# Reshaping an antibody interface with a Lactobacillus PTS component

The target is the PTS family glucitol/sorbitol porter component IIA from Lactobacillus.

Target sequence: MKWKAKILEVGKQAIDPRENIIIMFGNNATDELMNVSVIQEFDKDNSLDNFIFEKGDQVKINDHLYKALGAGRLVADDMKEMGHVTLVFIDQVPEQLMKNAIYLQKSDEETIPNFKVNDEIEYIHGEELN

Starting antibody Fv, numbered sequentially along each chain: VH: QVQLVQSGAEVKKPGASVKVSCKASGYTFTDYYIHWVRQAPGQGLEWMGNIDLKSGKTNYAEKFKNRVTMTRDTSISTAYMELSRLRSDDTAVYYCARSEGTTRFEYWGQGTLVTVSS VL: DIVMTQSPLSLPVTPGEPASISCRSSQNLEKNNGVLLIEWYLQKPGQSPQLLIYKLFVRASGVPDRFSGSGSGTDFTLKISRVEAEDVGVYYCFQGLTKPKTFGQGTKVEIK

Computed backbone of the complex, before any changes:
């Protein structure tokens, strides 16, 4: 199963190369949340009613595929309600997970994604060929 | 380097107004916000509002909305905060702080003491 | 307004020992991912405030790794793993989720 979204807006403080987190949010975020978030809009044909995401799933950002090392237990609910998830880019998963975060494998040598308007993101649950 | 230099201390009477300046250097002035935060003697920090230095758009805390005006002069890289109808409980150190947007106050001015007394 | 309540208000410490400062919000910040708008500031004696932590746990530039932030819901914590003499001052938590943005009342850390 997969859910595809297009980036509508990138908040002024959404991406900082000094850090490893990016907040994704749906298009109904408040002004304060929009400032710190990347705004995503899912295709009308991609209903979020069945959204599920867990360890071993994948996130594709443009042409780059990231393996999920972990997912917080509130990720599915926040995505269904608000189109919201926090992406954390790391090489090792922490013992404690933030409830609303997906932990994506990234080496220290790689930079975090620099999202732009009209970029694409896909949340992929289950086995997909890579 | 990034610097924010504020105007000097002021003594005012109740009912007067004060205008504090914050001169920026070491960066592109209009790419940022200036936030104003005050600290009454022996008290904590209180956010008053901000200004987007590019557009001039402001956001004020409701408490100050009818008494505060935040402006900037881009030609001299200077932000201003004016507080009118001063009361004794407005005695505080007033800080300007730079942010890329609505959070993360990474650089602060030295503070300006405003004393309101009869 | 969201009220941020810090505990303790005064924290005498011995250099080399850990310290922990609690901050509680008057509203649950998990909704809308508001916990990532939690920040911590330090005001050293006679100085302007300085940013320590933003996005709940991200250290600002130049902040030593002995400082860490955590929390969820209404409860947030700043920890200093080993206090140094230069760490004295007043620590403030801050939420940037709503207008007005609000600080906690401060925790004074001092050498005993």
């Amino acid at each position: 199963m997969k859910w595809k979204a297009k980036i509508l807006e990138v908040g002024k403080q959404a991406i900082d190369p000094r850090e490893n987190i990016i907040i994704m949010f749906g298009n109904n975020a408040t002004d304060e949340l929009m400032n710190v978030s990347v705004i995503q809009e899912f295709d009308k044909d991609n209903s979020l009613d069945n959204f599920i995401f867990e360890k071993g799933d994948q996130v594709k950002i443009n042409d780059h595929l990231y393996k999920a090392l972990g997912a917080g237990r509130l990720v599915a609910d926040d995505m269904k309600e608000m189109g919201h998830v926090t992406l954390v880019f790391i090489d090792q998963v922490p013992e404690q997970l933030m409830k609303n975060a997906i932990y994506l494998q990234k080496s220290d040598e790689e930079t975090i994604p620099n999202f732009k308007v009209n970029d694409e993101i896909e949340y992929i649950h289950g086995e997909e060929l890579n | 380097q990034v610097q924010l230099v504020q105007s000097g201390a002021e003594v005012k009477k109740p009912g007067a107004s004060v205008k504090v300046s914050c001169k920026a250097s070491g960066y592109t002035f209009t790419d940022y916000y200036i936030h104003w935060v005050r600290q009454a003697p022996g008290q904590g920090l209180e956010w008053m509002g901000n200004i987007d230095l590019k557009s001039g758009k402001t956001n004020y805390a409701e408490k100050f909305k009818n008494r505060v005006t935040m402006t900037r002069d881009t030609s001299i890289s200077t932000a201003y905060m004016e507080l009118s109808r001063l009361r004794s409980d407005d005695t505080a150190v007033y800080y300007c702080a730079r942010s890329e947007g609505t959070t993360r106050f990474e650089y602060w001015g030295q503070g300006t003491l405003v004393t309101v007394s009869s | 307004d969201i009220v941020m309540t810090q505990s303790p208000l005064s924290l005498p410490v011995t250099p080399g020992e850990p310290a922990s400062i609690s901050c509680r919000s008057s509203q649950n910040l998990e909704k809308n991912n508001g916990v990532l708008l939690i920040e911590w500031y330090l005001q050293k004696p006679g100085q302007s405030p300085q940013l320590l932590i933003y996005k709940l746990f991200v250290r600002a530039s130049g902040v030593p790794d002995r400082f860490s932030g955590s929390g969820s819901g209404t409860d947030f914590t700043l920890k200093i793993s080993r206090v140094e003499a230069e760490d004295v001052g007043v620590y403030y938590c801050f939420q940037g989720l709503t207008k007005p943005k609000t600080f906690g009342q401060g925790t004074k850390v001092e050498i005993k």

All structures and outcomes here are computed rather than measured, so read every effect on binding as a prediction.

## CDR-H3 and its light-chain partners

What happens when heavy-chain E100Y in CDR-H3 joins light-chain N33M in CDR-L1?

Prediction: The pair is predicted to be damaging, so the starting design remains the parent, the design on which the next mutant is built. Heavy-chain Tyr100 trades glutamate's contact with target Gln13 for packing and a backbone hydrogen bond with target Lys12. Light-chain Met33 rests against target Leu33 but loses asparagine's hydrogen bonds to target His84 and Asn100. That loss may outweigh the gains, though neither edit is isolated.

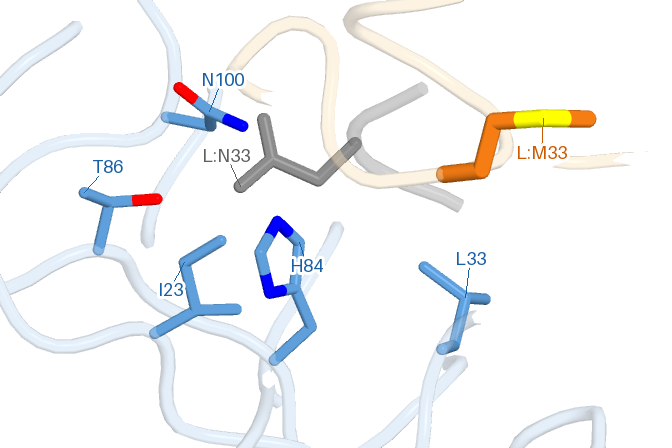
Light-chain N33M, with the old side chain gray, the new one orange, and target residues including Leu33, His84 and Asn100 blue. Only one of the repeated predictions is pictured each time, with dashes for its possible hydrogen bonds; the text follows the consensus of the predictions, so the two can differ.

How does heavy-chain T102L, in the middle of CDR-H3, fare alone?

Prediction: This edit is predicted to be advantageous and enters the parent. Leucine gives up threonine's hydrogen bond to target Asn35, keeps the backbone bond to target Gln13, and lies against target Glu32 as well as Asn35. Even polar residues have carbon atoms to pack against, and leucine probably covers them better.

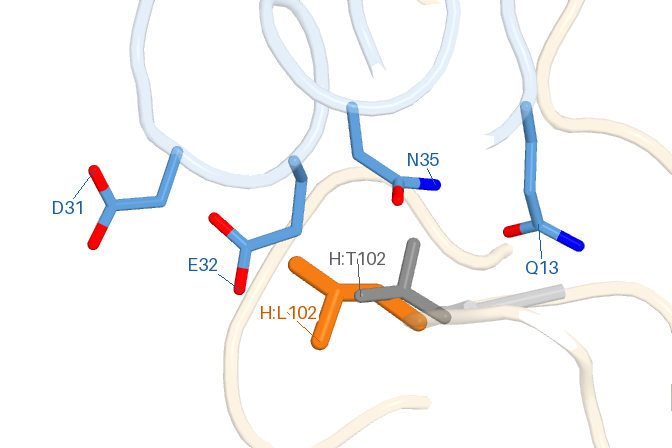
Heavy-chain T102L beside target Gln13, Asp31, Glu32 and Asn35.

What about heavy-chain G101D and T103Q, on either side of that leucine?

Prediction: The mutant is predicted to be severely damaging and is dropped. In the parent, heavy-chain Gly101 only grazes target Gln13 and Asn35, while heavy-chain Thr103 hydrogen-bonds to that glutamine. The mutant cannot be placed reliably on the target, so crowding by the larger side chains is only a guess.

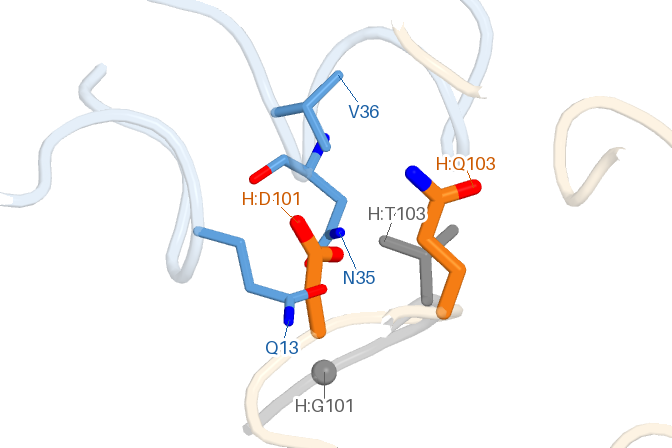
Heavy-chain G101D and T103Q laid onto the parent's pose, near target Gln13, Asn35 and Val36.

Suppose heavy-chain E100Y comes with heavy-chain R104I, also in CDR-H3: what follows?

Prediction: Together they are predicted to be advantageous, and both carry forward. Heavy-chain Tyr100 now packs against both Lys12 and Gln13 of the target and makes a backbone hydrogen bond to the lysine, as does heavy-chain Asp31. Heavy-chain Ile104 surrenders arginine's salt bridge to target Glu19 and hardly reaches the target. The broad aromatic contact may repay that loss, but the credit belongs to the pair.

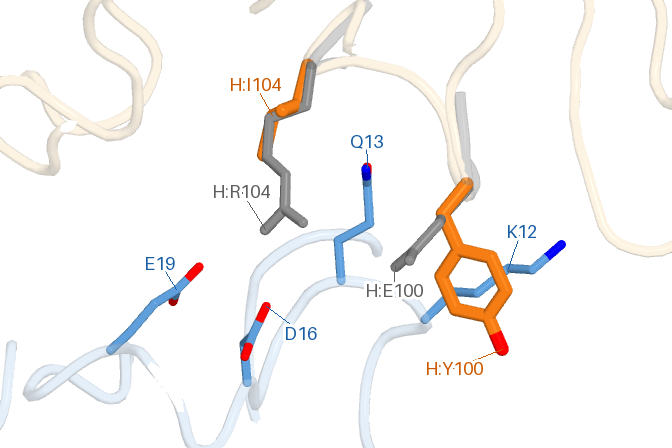
Heavy-chain E100Y and R104I with target Lys12, Gln13, Asp16 and Glu19.

What do heavy-chain L102Y and T103R do to this loop?

Prediction: They are predicted to be strongly damaging, and the parent stands. The pose shifts, with heavy-chain Tyr102 leaving leucine's site around target Asn35 for target Glu19, Ile21, Ile23 and Val36. Heavy-chain Arg103 loses the backbone bond to target Gln13 and forms a salt bridge with target Glu19, but sits near target Arg18. Charge repulsion and the displaced loop may both contribute.

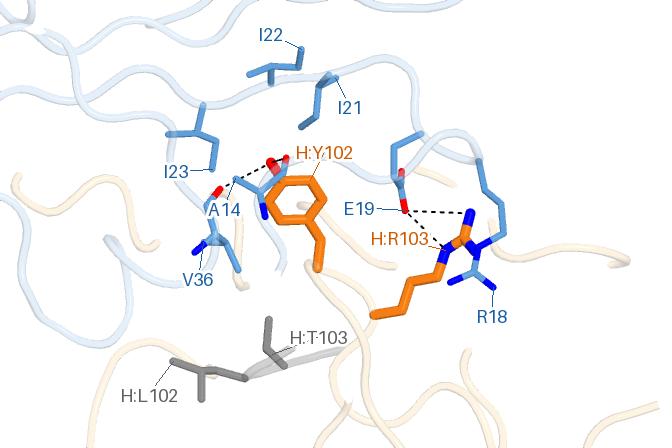
Heavy-chain L102Y and T103R near target Arg18, Glu19, Ile21 and Val36, with the parent laid onto the new pose.

How would you judge heavy-chain T103S with light-chain V58R in CDR-L2?

Prediction: This combination is predicted to be highly damaging and is not kept. Serine preserves threonine's backbone bond to target Gln13. Arginine, where valine made little contact, meets target Glu19 and hydrogen-bonds to target Asn20. However, light-chain Leu36 loses its packing against target Thr86 and Met98, and light-chain Lys55 against target Ile21, which may be the real cost.

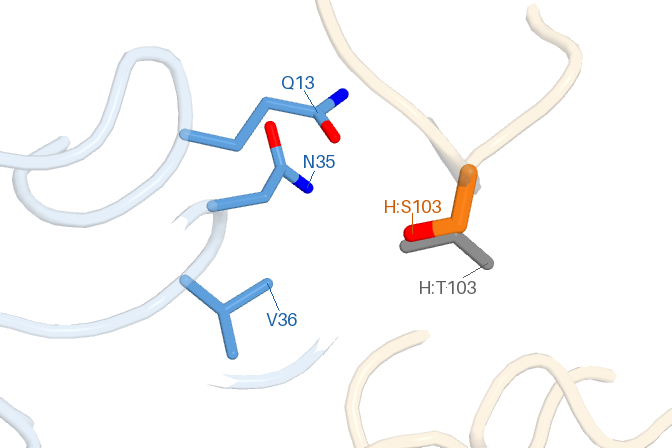
Heavy-chain T103S beside target Gln13, Asn35 and Val36.

## The CDR-L1 loop

What if light-chain N33M is paired with its neighbor, light-chain G34R?

Prediction: The result is predicted to be advantageous, and this mutant becomes the parent. Light-chain Arg34 reaches where glycine could not, forming a salt bridge with target Glu81 and lying along target Met82. Nearby, light-chain Val35 gains packing against target Phe25 and Met82, and light-chain Asn32 bonds to the backbone of target Asn28.

Light-chain Met33 merely brushes target Thr30, so arginine is the likelier contributor, although it is not tested alone. The asparagine being replaced only packs against target Leu33 by this stage, so it may be cheaper to lose than when it made hydrogen bonds.

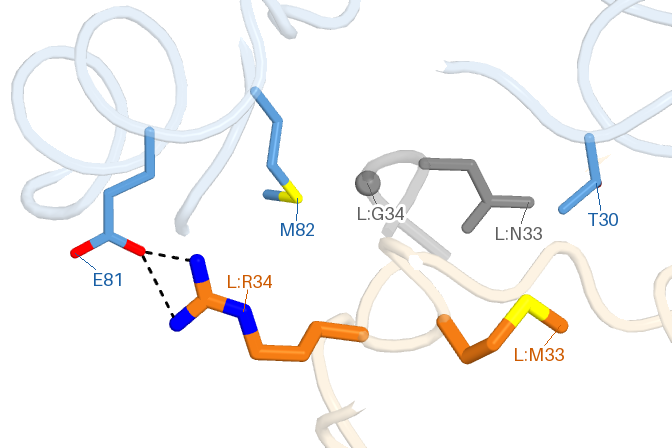
Light-chain N33M and G34R near target Thr30, Glu81 and Met82, with the previous parent laid onto the new pose.

## CDR-H3, CDR-L2 and their surroundings

What is the effect of heavy-chain G101L by itself?

Prediction: Leucine here is predicted to be severely damaging, so glycine stays. Glycine makes only glancing contact with target Lys12, Gln13 and Asn35, yet replacing it leaves no dependable pose. The loop may need its small size or the backbone angles it allows. A residue can matter while touching very little.

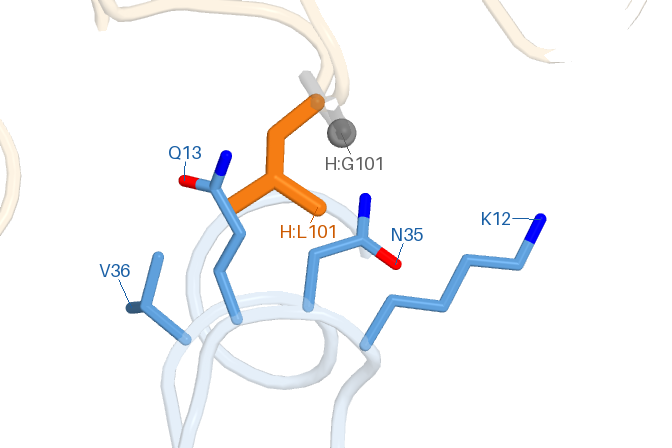
Heavy-chain G101L with target Lys12, Gln13, Asn35 and Val36.

And light-chain F57L, in CDR-L2?

Prediction: The edit is predicted to be tolerated, with essentially no change, and the parent keeps phenylalanine. Leucine holds the contact with target Ile21 but lacks the ring's reach to target Val88 and Met98. A new hydrogen bond from light-chain Lys55 to the backbone of target Ala14 may compensate.

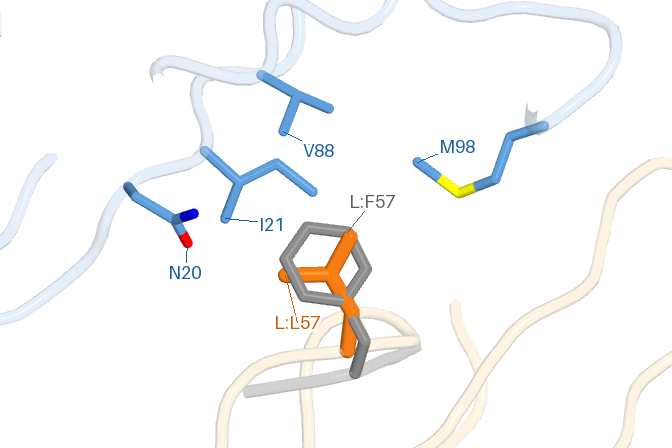
Light-chain F57L among target Asn20, Ile21, Val88 and Met98.

Where do heavy-chain Y100E and light-chain V58A lead?

Prediction: These edits are predicted to be very damaging, and neither is retained. Glutamate still touches target Gln13 but loses tyrosine's packing and backbone bond with target Lys12. Alanine has no lasting contact, where valine had little anyway. Losing the ring seems the likelier cause, although light-chain contacts with target Asn28, Met82 and Val88 also go.

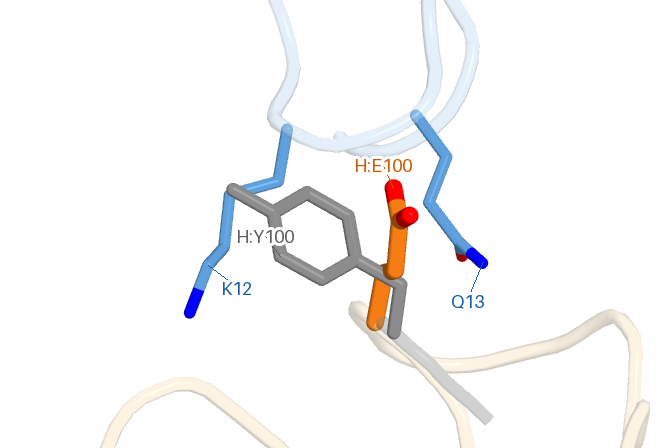
Heavy-chain Y100E beside target Lys12 and Gln13.

How does heavy-chain L102F fare with light-chain Y54H, in the framework beside CDR-L2?

Prediction: The parent stays, as the pair is predicted to be strongly damaging. Phenylalanine adds packing against target Asp31 but loses leucine's backbone bond to target Asn35. Histidine keeps tyrosine's hydrogen bond to target Glu19 without its packing. CDR-L1 also sheds contacts with target Asn28, Met82 and His84, so the cost may be spread across the interface.

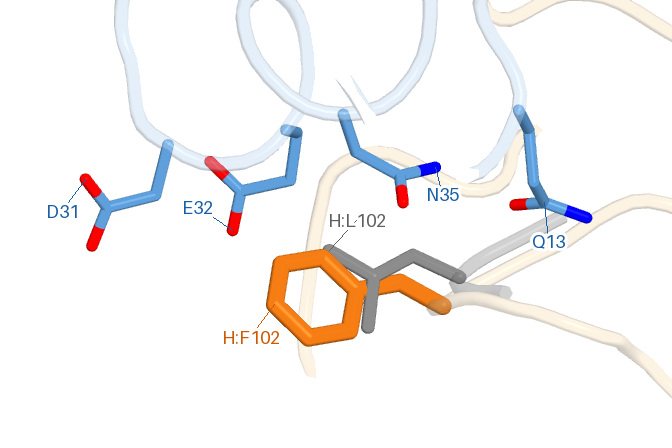
Heavy-chain L102F with target Gln13, Asp31, Glu32 and Asn35.

What would you expect from heavy-chain Y100Q and G101H?

Prediction: This mutant is predicted to be severely damaging and is set aside. It removes the ring lying against target Lys12 and Gln13 and puts bulk in place of the adjacent glycine. Either could be responsible, and there is no trustworthy pose to inspect.

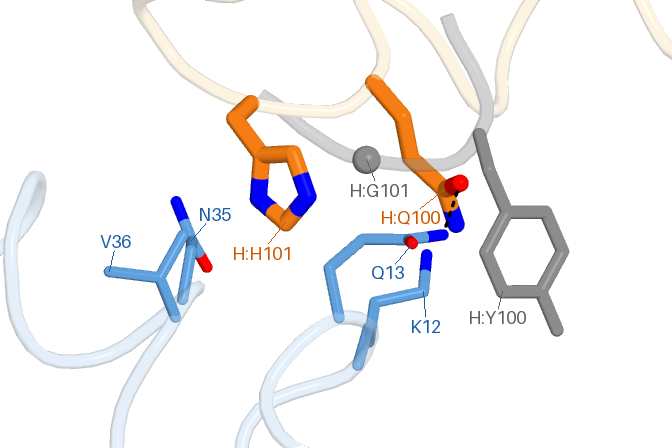
Heavy-chain Y100Q and G101H near target Lys12, Gln13, Asn35 and Val36.

What comes of heavy-chain L102D with light-chain K55W in CDR-L2?

Prediction: The combination is predicted to be highly damaging, leaving the parent unchanged. No reliable pose emerges, so any explanation rests on the parent's contacts. Aspartate would put negative charge where leucine meets target Glu32. Tryptophan cannot reproduce lysine's salt bridge to target Glu19 and may also disturb its hydrogen bond to the backbone of target Gln13.

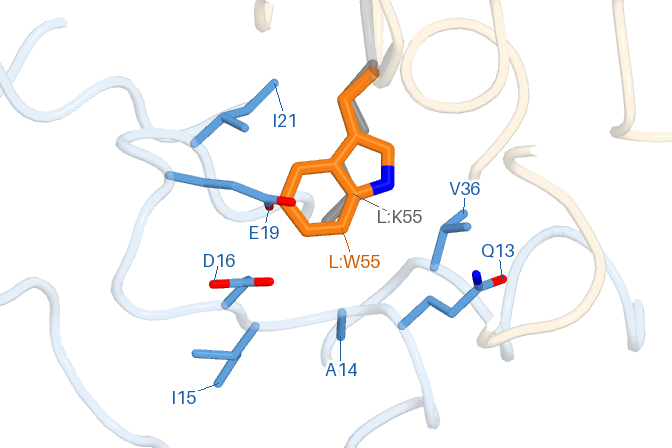
Light-chain K55W laid onto the parent's pose, near target Gln13, Asp16, Glu19 and Ile21.

How about light-chain K55R alongside light-chain G96E in CDR-L3?

Prediction: Taken together, they are predicted to be severely damaging and are discarded. The mutant's placement is uncertain. Arginine keeps the positive charge but may fit poorly in lysine's site by target Glu19. Glutamate replaces a glycine that skims target Glu32 and could repel that residue.

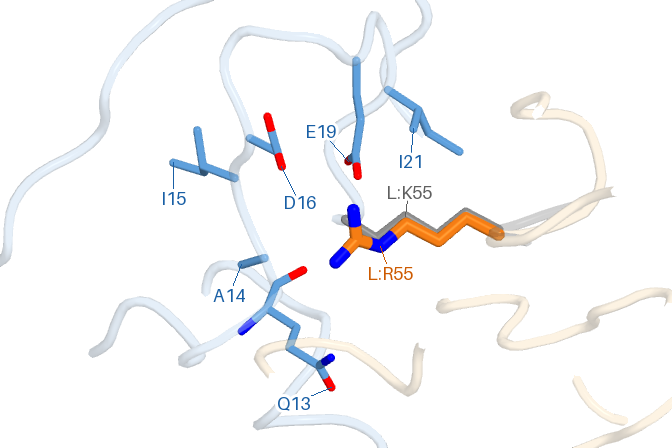
Light-chain K55R laid onto the parent's pose, near target Gln13, Asp16, Glu19 and Ile21.

What happens with heavy-chain G101R and light-chain V58T?

Prediction: The pair is predicted to be very damaging and is not adopted. Both original residues touch the target only lightly, glycine around target Gln13 and valine at target Glu19 and Ile21. Without a credible pose, contacts cannot explain the result, but it agrees with every other replacement of heavy-chain Gly101.

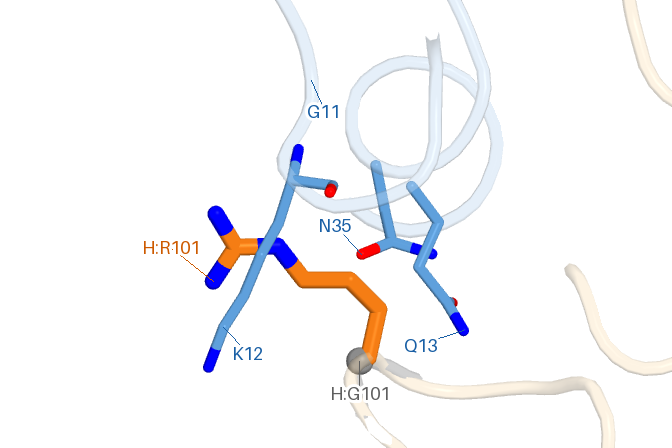
Heavy-chain G101R laid onto the parent's pose, near target Gly11, Lys12, Gln13 and Asn35.

## The whole interface

The best design carries heavy-chain E100Y, T102L and R104I with light-chain N33M and G34R. It is predicted to be far better than the start, and its interface is modeled with confidence.

Final sequences: VH: QVQLVQSGAEVKKPGASVKVSCKASGYTFTDYYIHWVRQAPGQGLEWMGNIDLKSGKTNYAEKFKNRVTMTRDTSISTAYMELSRLRSDDTAVYYCARSYGLTIFEYWGQGTLVTVSS VL: DIVMTQSPLSLPVTPGEPASISCRSSQNLEKNMRVLLIEWYLQKPGQSPQLLIYKLFVRASGVPDRFSGSGSGTDFTLKISRVEAEDVGVYYCFQGLTKPKTFGQGTKVEIK

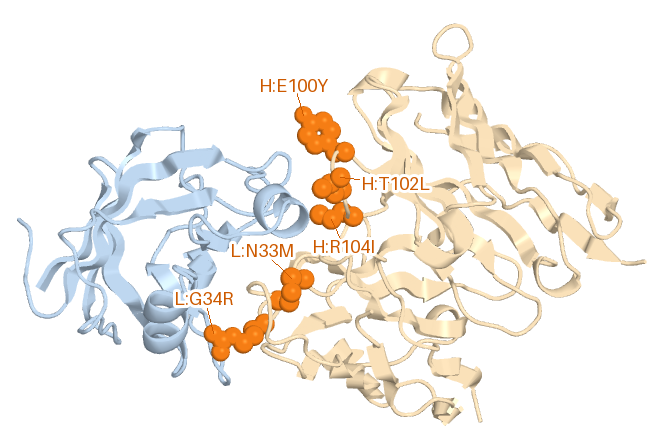
The final complex, with the target pale blue, the binder pale orange and side chains that differ from the start as orange spheres.

So what does this target want? In the heavy chain, the predictions favor tyrosine at 100 against target Lys12 and Gln13, glycine at 101, and a medium-sized aliphatic leucine at 102 against target Glu32 and Asn35. Heavy-chain Thr103 supplies a backbone bond to target Gln13, while the salt bridge from heavy-chain position 104 appears dispensable alongside the tyrosine.

In the light chain, they favor positive side chains facing acidic ones: Arg34 at target Glu81, Lys55 at target Glu19 and Lys99 at target Glu32, though the last is never varied. Light-chain Tyr54 also holds target Glu19. Hydrophobic light-chain Val35, Leu37 and Phe57 cover the surface around target Phe25, Ile23 and Ile21, with leucine tolerated in place of the phenylalanine.

The predictions argue most clearly against replacing heavy-chain Gly101. On the less direct evidence of paired edits, they also disfavor aromatic or acidic residues at heavy-chain 102 and substitutions for heavy-chain Thr103 or light-chain Lys55.